Designing an antibody Fv against the addiction module toxin RelE

Target sequence: MTPRTQEKLRYAVAILETVQPIPTKFVKKLTNTDFYELRVSVDNEVRVILFAADNENINLASSVVLLNGFVKKSTKDYDKEITKAINILRRLL

Starting Fv: VH: QVQLVQSGAEVKKPGSSVKVSCKASGGTFSNYGYSWVRQAPGQGLEYLGWIDAYDGRTKYNEKFKGRVTITADKSTSTAYMELSSLRSEDTAVYYCARNYRYGPVPNFRGEYWGQGTMVTVSS VL: DVVMTQSPLSLPVTLGQPASISCRSSQSSPYIVRNRSKYWFQQRPGQSPRRLIYKVSNRDSGVPDRFSGSGSGTDFTLKISRVEAEDVGVYYCMQELLGLATFGQGTKLEIK

Predicted complex (target, then binder):
């Protein structure tokens, strides 16, 4: 990951930590899943899968878990990455 | 009107087991998580673990790993906590508590508490 | 593991005066953000614990508005604007994370 991408990712994480409601440019619900995505677009479309641990609505959740990150190249990337996210979450629970 | 009614006080010998019940009313039993918390005489609160009444998933405080079992019976709207291999330091009031399941993890939030069950372990 | 450090552990207060109890959690995981799963409980003598504050600053139903919670990051505080006789008891902070709760040691509030 480039230094510019790392900086933008740190900023997006800071928004998750401190801002309510979270601006929709940063976070989107992944339809038909238990997850959200954190969105960072600099050189590449970087995504981080998020889990709202104590409420289905991420804006009401007390805690948010950062799971896996990936570079989105197509919408087909999500199937594999959601499977990874489920496995990561299972190990944490 | 939410109620958590716990079973009565128990006196146990070291090495035995105790099973405390917590009958819940007010709402649909499977919508909630049920947690157990204990308090030794003159001491603070200590968390034991939780159960998701919907699917039976549990999680335990590592301190009690292997000695505590939490279960739920949907048909009687009752949660249970069993503590095995009892020691004198397990003497405490045991509380159940309930919270609504707002997300996929049934987190303890302590919305409602039972009256407590005194368990005395004496040698 | 999360450690909850509560201060003070003993709090003698004159009736009508303010009281403040602080709590600090140890931070352990960079993968968990927006750590607002923080709670305050009151235990009056001879009673079960009662939740006062949920999610840092939200008062439960029936809790008098003289109780308030605040905080950010690892630090959070319970304040009572004017202590009344009925406020005698032990106050516990708590943090919940991924289904595991950790309580502070407790603060015994007494009337001088």
């Amino acid at each position: 990951m480039t230094p510019r991408t790392q900086e933008k990712l740190r900023y997006a994480v800071a928004i998750l930590e401190t801002v309510q409601p979270i601006p929709t440019k940063f976070v989107k619900k992944l339809t038909n899943t238990d997850f959200y995505e954190l969105r960072v677009s600099v050189d590449n479309e970087v995504r981080v899968i998020l889990f709202a641990a104590d409420n289905e609505n991420i804006n009401l959740a007390s805690s948010v878990v950062l799971l896996n990150g990936f570079v989105k190249k197509s919408t087909k990337d999500y199937d594999k990455e959601i499977t990874k996210a489920i496995n990561i979450l299972r190990r944490l629970l | 009107q939410v109620q958590l009614v716990q079973s009565g006080a128990e006196v146990k010998k070291p090495g035995s087991s105790v099973k405390v019940s917590c009958k819940a009313s007010g709402g649909t039993f499977s919508n909630y998580g049920y947690s157990w918390v204990r308090q030794a005489p003159g001491q603070g609160l200590e968390y034991l673990g939780w159960i998701d009444a919907y699917d039976g998933r549990t999680k335990y405080n590592e301190k009690f790993k292997g000695r505590v079992t939490i279960t739920a019976d949907k048909s009687t709207s009752t949660a249970y906590m069993e503590l095995s291999s009892l020691r004198s330091e397990d003497t405490a009031v045991y509380y159940c508590a309930r919270n609504y399941r707002y997300g996929p993890v049934p987190n303890f939030r302590g919305e409602y508490w039972g009256q407590g069950t005194m368990v005395t372990v004496s040698s | 593991d999360v450690v909850m450090t509560q201060s003070p552990l003993s709090l003698p207060v004159t009736l009508g005066q303010p009281a403040s109890i602080s709590c600090r959690s140890s931070q352990s995981s960079p993968y968990i953000v927006r750590n607002r799963s923080k709670y305050w409980f009151q235990q009056r003598p001879g009673q079960s614990p009662r939740r006062l504050i949920y999610k840092v600053s939200n008062r439960d139903s029936g809790v008098p508005d003289r109780f308030s919670g605040s905080g950010s990051g690892t630090d959070f505080t319970l304040k009572i604007s004017r202590v009344e006789a009925e406020d005698v008891g032990v106050y516990y902070c708590m943090q919940e994370l991924l289904g595991l709760a950790t309580f502070g040691q407790g603060t015994k509030l007494e009337i001088k």

The site on RelE spans strands (Phe51, Val64, Leu66), helices (Leu16, Glu17, Leu92) and loops (Asp54, Ser62, Ser63, Leu93). Antibody residues are marked heavy or light and numbered sequentially along each chain. All structures and outcomes here are computed predictions, not laboratory measurements. Each mutant is compared with the parent, the best design so far, and its swaps are kept only where stated.

1. The starting Fv has no reliably modelled position on RelE. What does light Arg34Ile/Arg36Tyr/Lys55Arg do? Result: The ranking is essentially unchanged. The pose stays uncertain, leaving no contacts to interpret.

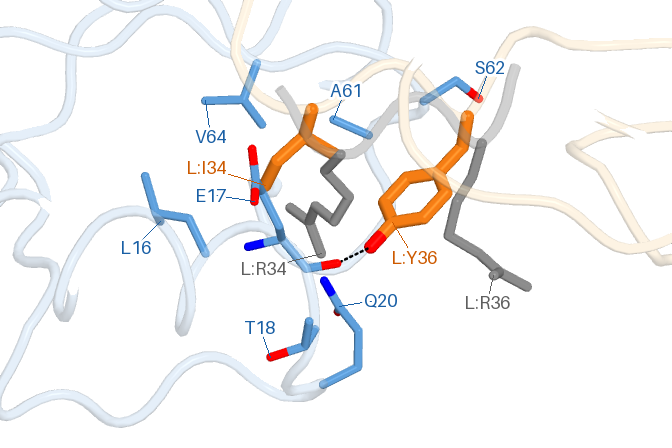
Light Arg34Ile/Arg36Tyr, with old side chains gray, new ones orange, and target residues including Glu17 and Ser62 blue. Dashes in these pictures mark polar contacts in a single prediction; only those that persist from model to model count as bonds in the text.

2. With no contacts yet established, how does heavy Val105Thr with light Tyr31Met fare? Result: It ranks better and becomes the parent. A pose emerges in which heavy Thr105 rests against target Leu93 and light Met31 forms a backbone hydrogen bond with target Leu66. That bond needs no particular side chain, so methionine may simply fit more easily than tyrosine, though either swap could be responsible.

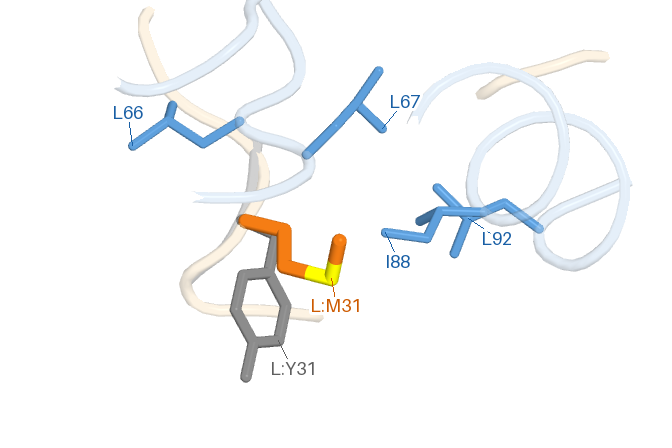
Light Tyr31Met beside target Leu66 and Leu92.

3. Light Val33 nestles among target Leu16, Glu17, Val64 and Leu66, while light Arg34 hydrogen-bonds to the backbone of target Leu16, Ile58 and Ala61. What follows from light Val33Tyr/Arg34Tyr? Result: Predicted binding is far weaker, with no dependable pose. The rings probably crowd the site and cannot reproduce arginine's bonds.

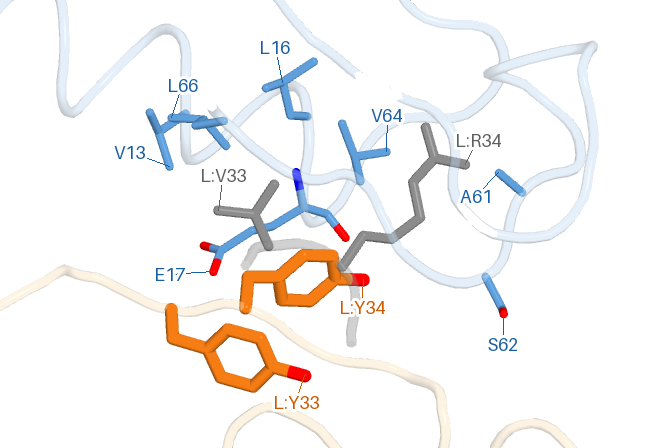
Light Val33Tyr/Arg34Tyr overlaid on the parent's pose, near target Leu16 and Val64.

4. What about light Met31Phe/Val33Ile/Arg34Asn, at positions whose backbones pair with target Leu66, Val64 and Ser63, respectively? Result: The mutant ranks worse. Its placement is uncertain, perhaps because asparagine is too short to reach arginine's partners.

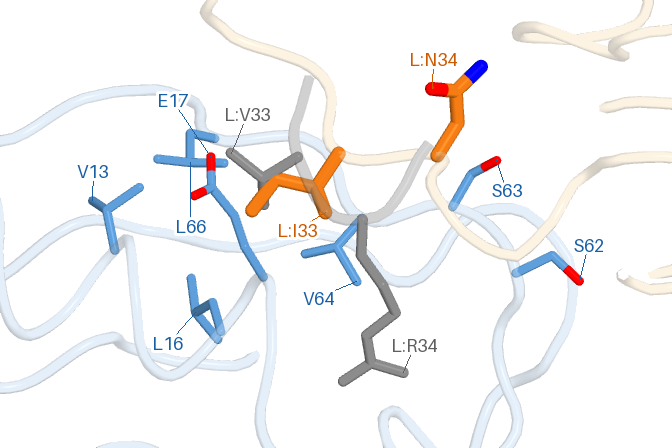
Light Val33Ile/Arg34Asn with target Leu16, Ser63 and Val64.

5. Light Ile32 grazes target Val64 and Val65, and light Ser37 hydrogen-bonds to target Ser63. How does light Ile32Leu/Ser37Arg compare? Result: The modelled interface deteriorates sharply and loses definition. Arginine may be too long for serine's close polar contact.

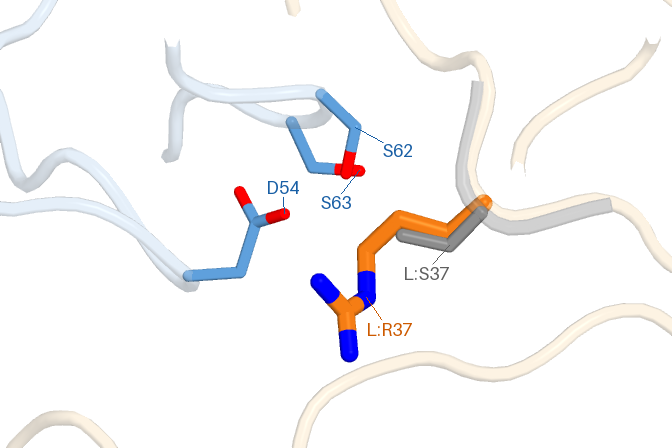
Light Ser37Arg overlaid on the parent's pose, near target Asp54 and Ser63.

6. Light Val33 lies against target Leu16 and Leu66, and light Asn35 hydrogen-bonds to target Ser63. What does light Val33Ile/Asn35Lys change? Result: The predicted effect is negative, and no clear pose remains. Extra bulk in the hydrophobic patch or loss of the asparagine bond could explain it.

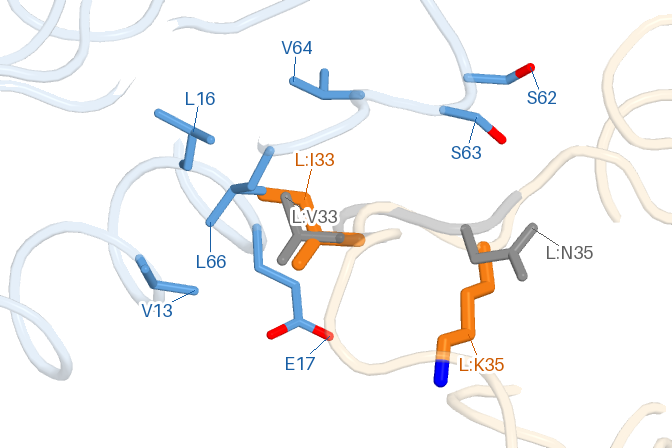
Light Val33Ile/Asn35Lys beside target Leu16, Ser63 and Leu66.

7. Light Pro30 has no steady partner, whereas light Met31 and Arg34 bond to the target backbone. How does light Pro30Leu/Met31Phe/Arg34Asn perform? Result: It is expected to be a weaker binder. The pose is unresolved, as in mutant 4, casting suspicion on their shared swaps, light Met31Phe/Arg34Asn.

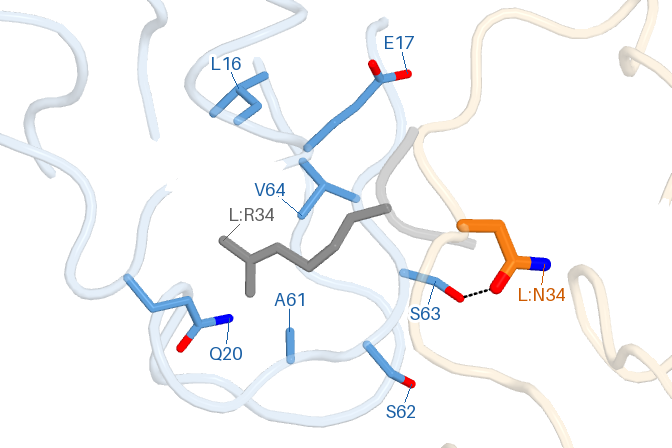
Light Arg34Asn among target Leu16, Glu17 and Ala61.

8. Heavy Lys59 bonds to the backbone of target Leu92 and Leu93, and light Val33 covers the hydrophobic patch. What comes of heavy Lys59His with light Val33Asp? Result: The mutant ranks far worse and cannot be placed reliably. Burying a negative charge beside target Glu17 is a likely cost.

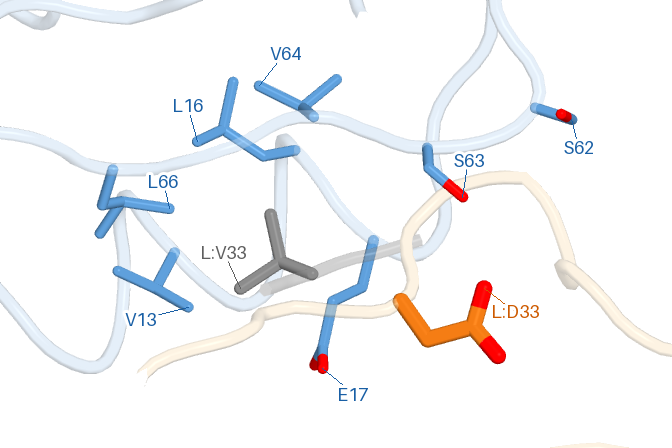
Light Val33Asp overlaid on the parent's pose, near target Glu17 and Leu66.

9. Heavy Gly103 only brushes target Phe51, while light Val33 packs against target Val64 and its neighbors. What happens with heavy Gly103Leu and light Val33Leu? Result: Predicted binding is weaker, and the pose is uncertain. Both swaps add hydrophobic bulk, so shape may matter more than greasiness.

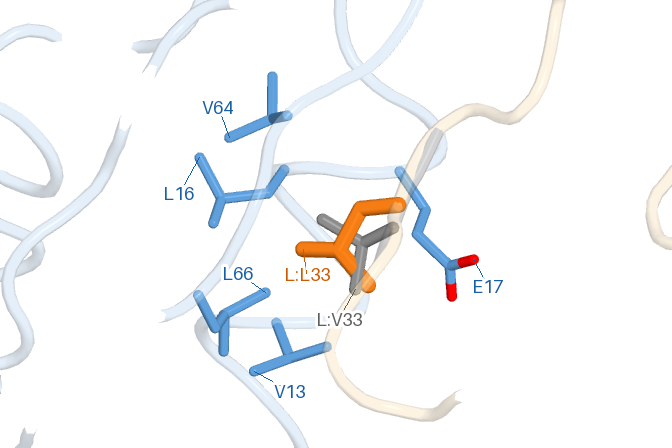
Light Val33Leu with target Leu16, Val64 and Leu66.

10. Heavy Pro104 touches target Phe51, Leu89 and Leu93; light Glu96 has no lasting contact. How does heavy Pro104Ile with light Glu96Asp fare? Result: The modelled interface improves, making this the parent. Heavy Ile104 keeps only target Leu93, which heavy Pro106 now also meets, and heavy Thr105 shifts to target Ala53. Removing proline may let CDR-H3 resettle, but contacts are also lost, and they do not clearly explain the gain.

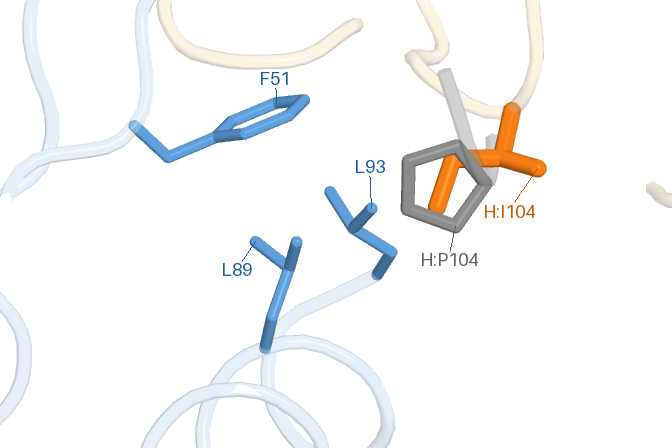
Heavy Pro104Ile beside target Phe51, Leu89 and Leu93.

11. Heavy Pro106 leans on target Leu93, light Arg36 bonds to target Gln20, and the backbones of light Arg36 and Ser37 pair with target Ser62. What does heavy Pro106Val with light Arg36Asn/Ser37Tyr do? Result: The predicted effect is strongly negative. No settled pose survives, possibly because CDR-L1 no longer fits around target Ser62.

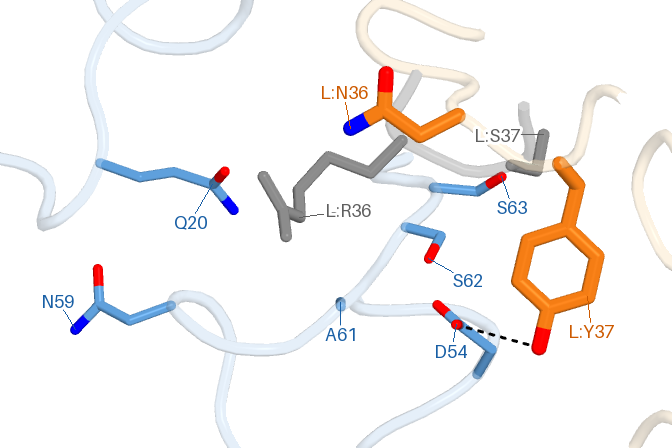
Light Arg36Asn/Ser37Tyr near target Gln20, Ser62 and Ser63.

12. Heavy Ile104 and light Val33 both touch target leucines. What is the effect of heavy Ile104Glu with light Val33Lys? Result: This is expected to be a much weaker binder, with no trustworthy pose. Both charges would probably have to shed water against nonpolar surfaces.

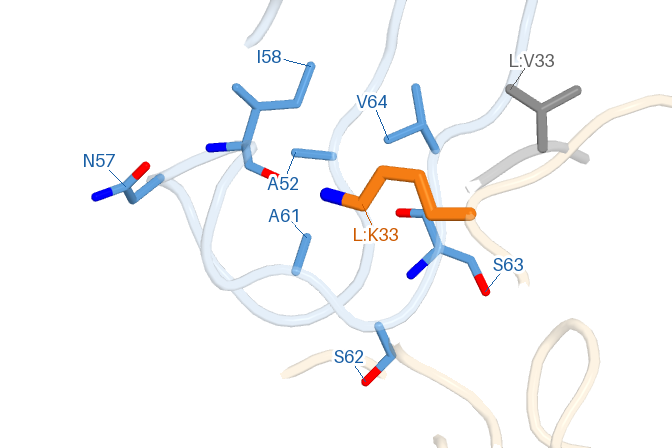
Light Val33Lys overlaid on the parent's pose, near target Ile58 and Val64.

13. Heavy Lys59 now only skims target Leu92, and light Val33 still sits against target Leu16 and Leu66. How does heavy Lys59Met with light Val33Trp rank? Result: It ranks far worse. The pose is undefined, most plausibly because tryptophan overfills valine's space.

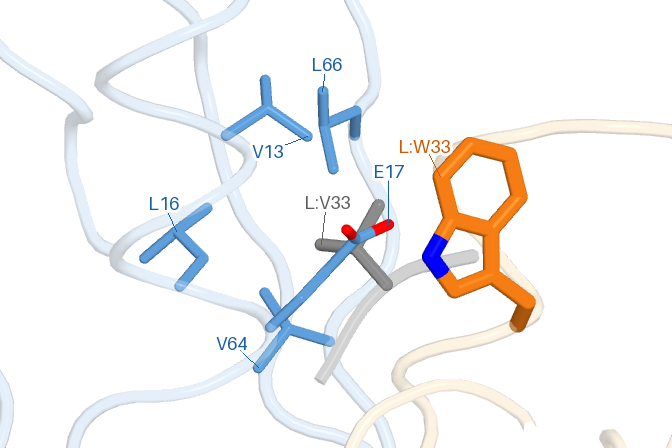
Light Val33Trp overlaid on the parent's pose, near target Leu16 and Leu66.

14. Heavy Arg109 forms a salt bridge with target Asp54, and light Arg36 contacts target Gln20 and Ser62. What follows from heavy Arg109Ser with light Arg36Ala? Result: The modelled interface deteriorates greatly, leaving no clear pose. The short replacements presumably cannot reach those polar partners.

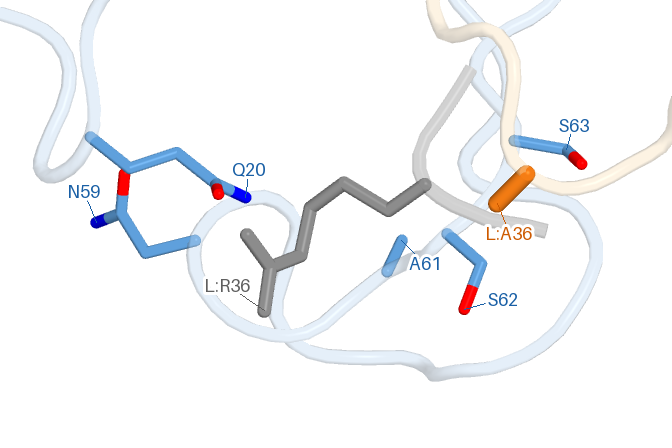
Light Arg36Ala with target Gln20 and Ser62.

15. Light Met31 meets target Leu66 and Leu92, and light Asn35 bonds to target Ser63. What about light Met31Glu/Asn35Met? Result: Predicted binding is much weaker, and placement is unreliable. A charge beside leucines and a nonpolar group beside serine may both be mismatches.

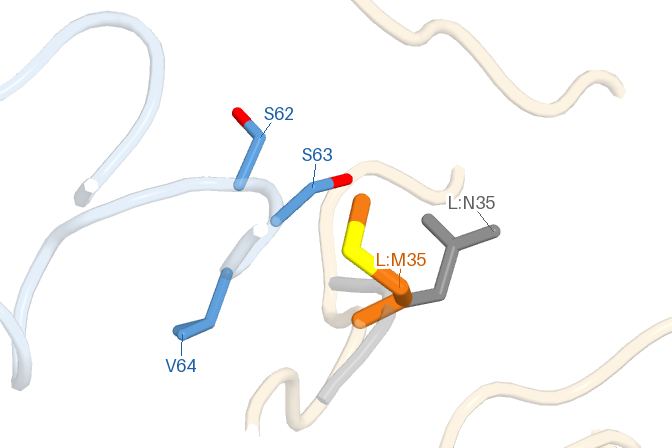
Light Asn35Met overlaid on the parent's pose, near target Ser62 and Ser63.

16. Heavy Pro106 touches target Leu93, while heavy Gly103 and light Pro30 lack steady partners. How does heavy Gly103Leu/Pro106Ile with light Pro30Leu compare? Result: It ranks far better and becomes the parent. Heavy Leu103 packs against target Asp34 and Phe51, and light Leu30 against target Leu92; heavy Ile106 makes no stable contact. Heavy Tyr102 gains target Phe51 and a hydrogen bond to the backbone of target Ala52. Wider hydrophobic coverage seems to outweigh the loss of heavy Arg109's salt bridge. The leucine swaps also appear in mutants 7 and 9, whose setbacks may therefore stem from their other swaps.

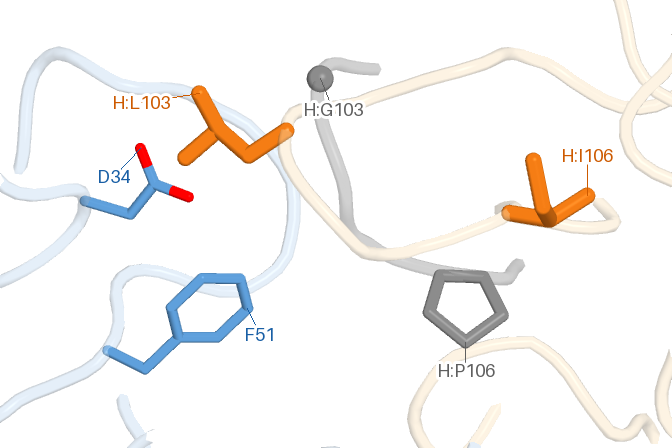
Heavy Gly103Leu/Pro106Ile near target Asp34 and Phe51, with the earlier binder overlaid on the mutant's pose.

17. Light Val33 still covers its patch, and light Arg34 still bonds to the backbone of target Leu16, Ile58 and Ala61. With heavy Ile104 on target Leu93, what does heavy Ile104Met with light Val33Ile/Arg34Glu do? Result: The predicted effect is strongly negative, although a pose persists. Heavy Met104 reaches target Leu89, Arg90 and Leu93, and light Ile33 keeps most of valine's contacts, but light Glu34 merely grazes target Ser62 and Ser63. Glutamate cannot donate arginine's hydrogen bonds, which is probably the main loss.

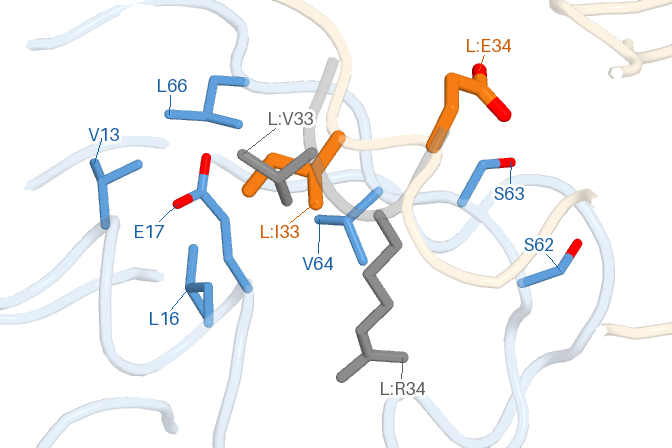
Light Val33Ile/Arg34Glu among target Leu16, Glu17 and Ser63.

The best design is mutant 16, which ranks far better than the start and has a moderately confident predicted interface. It carries heavy Gly103Leu/Pro104Ile/Val105Thr/Pro106Ile and light Pro30Leu/Tyr31Met/Glu96Asp.

Final Fv: VH: QVQLVQSGAEVKKPGSSVKVSCKASGGTFSNYGYSWVRQAPGQGLEYLGWIDAYDGRTKYNEKFKGRVTITADKSTSTAYMELSSLRSEDTAVYYCARNYRYLITINFRGEYWGQGTMVTVSS VL: DVVMTQSPLSLPVTLGQPASISCRSSQSSLMIVRNRSKYWFQQRPGQSPRRLIYKVSNRDSGVPDRFSGSGSGTDFTLKISRVEAEDVGVYYCMQDLLGLATFGQGTKLEIK

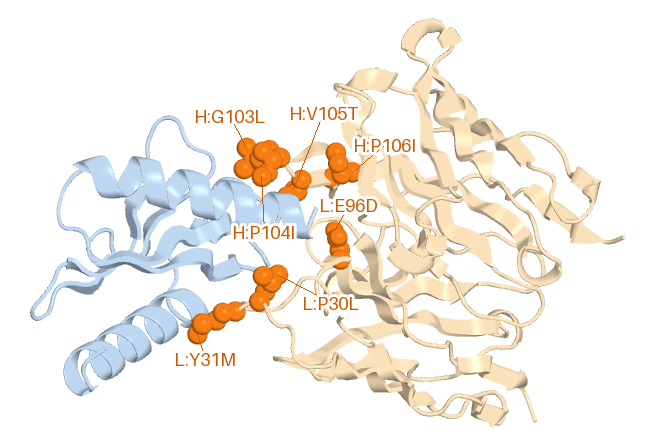
The final complex, with RelE pale blue, the Fv pale orange, and side chains that differ from the start as orange spheres.

What does RelE want from a binder? No swap is tested alone, so individual preferences are inferences. The predictions favor a CDR-L1 that pairs its backbone with target Ser62, Val64 and Leu66. Within it, they favor compact, hydrophobic light Val33, hydrogen-bond-donating light Arg34, and polar light Asn35, Arg36 and Ser37, with nonpolar light Leu30 and Met31 near target Leu92 and Leu66.

In CDR-H3, they favor aliphatic heavy Leu103 and Ile104, alongside Thr105, over target Phe51 and Leu93, with heavy Tyr102 lying along target Phe51 to Glu56. Basic heavy Arg109 and light Lys55 meet target Asp54.

The predictions argue against enlarging or charging light Val33, replacing light Arg34, shortening light Arg36, adding bulk at light Ser37, or placing charges against the target's leucines.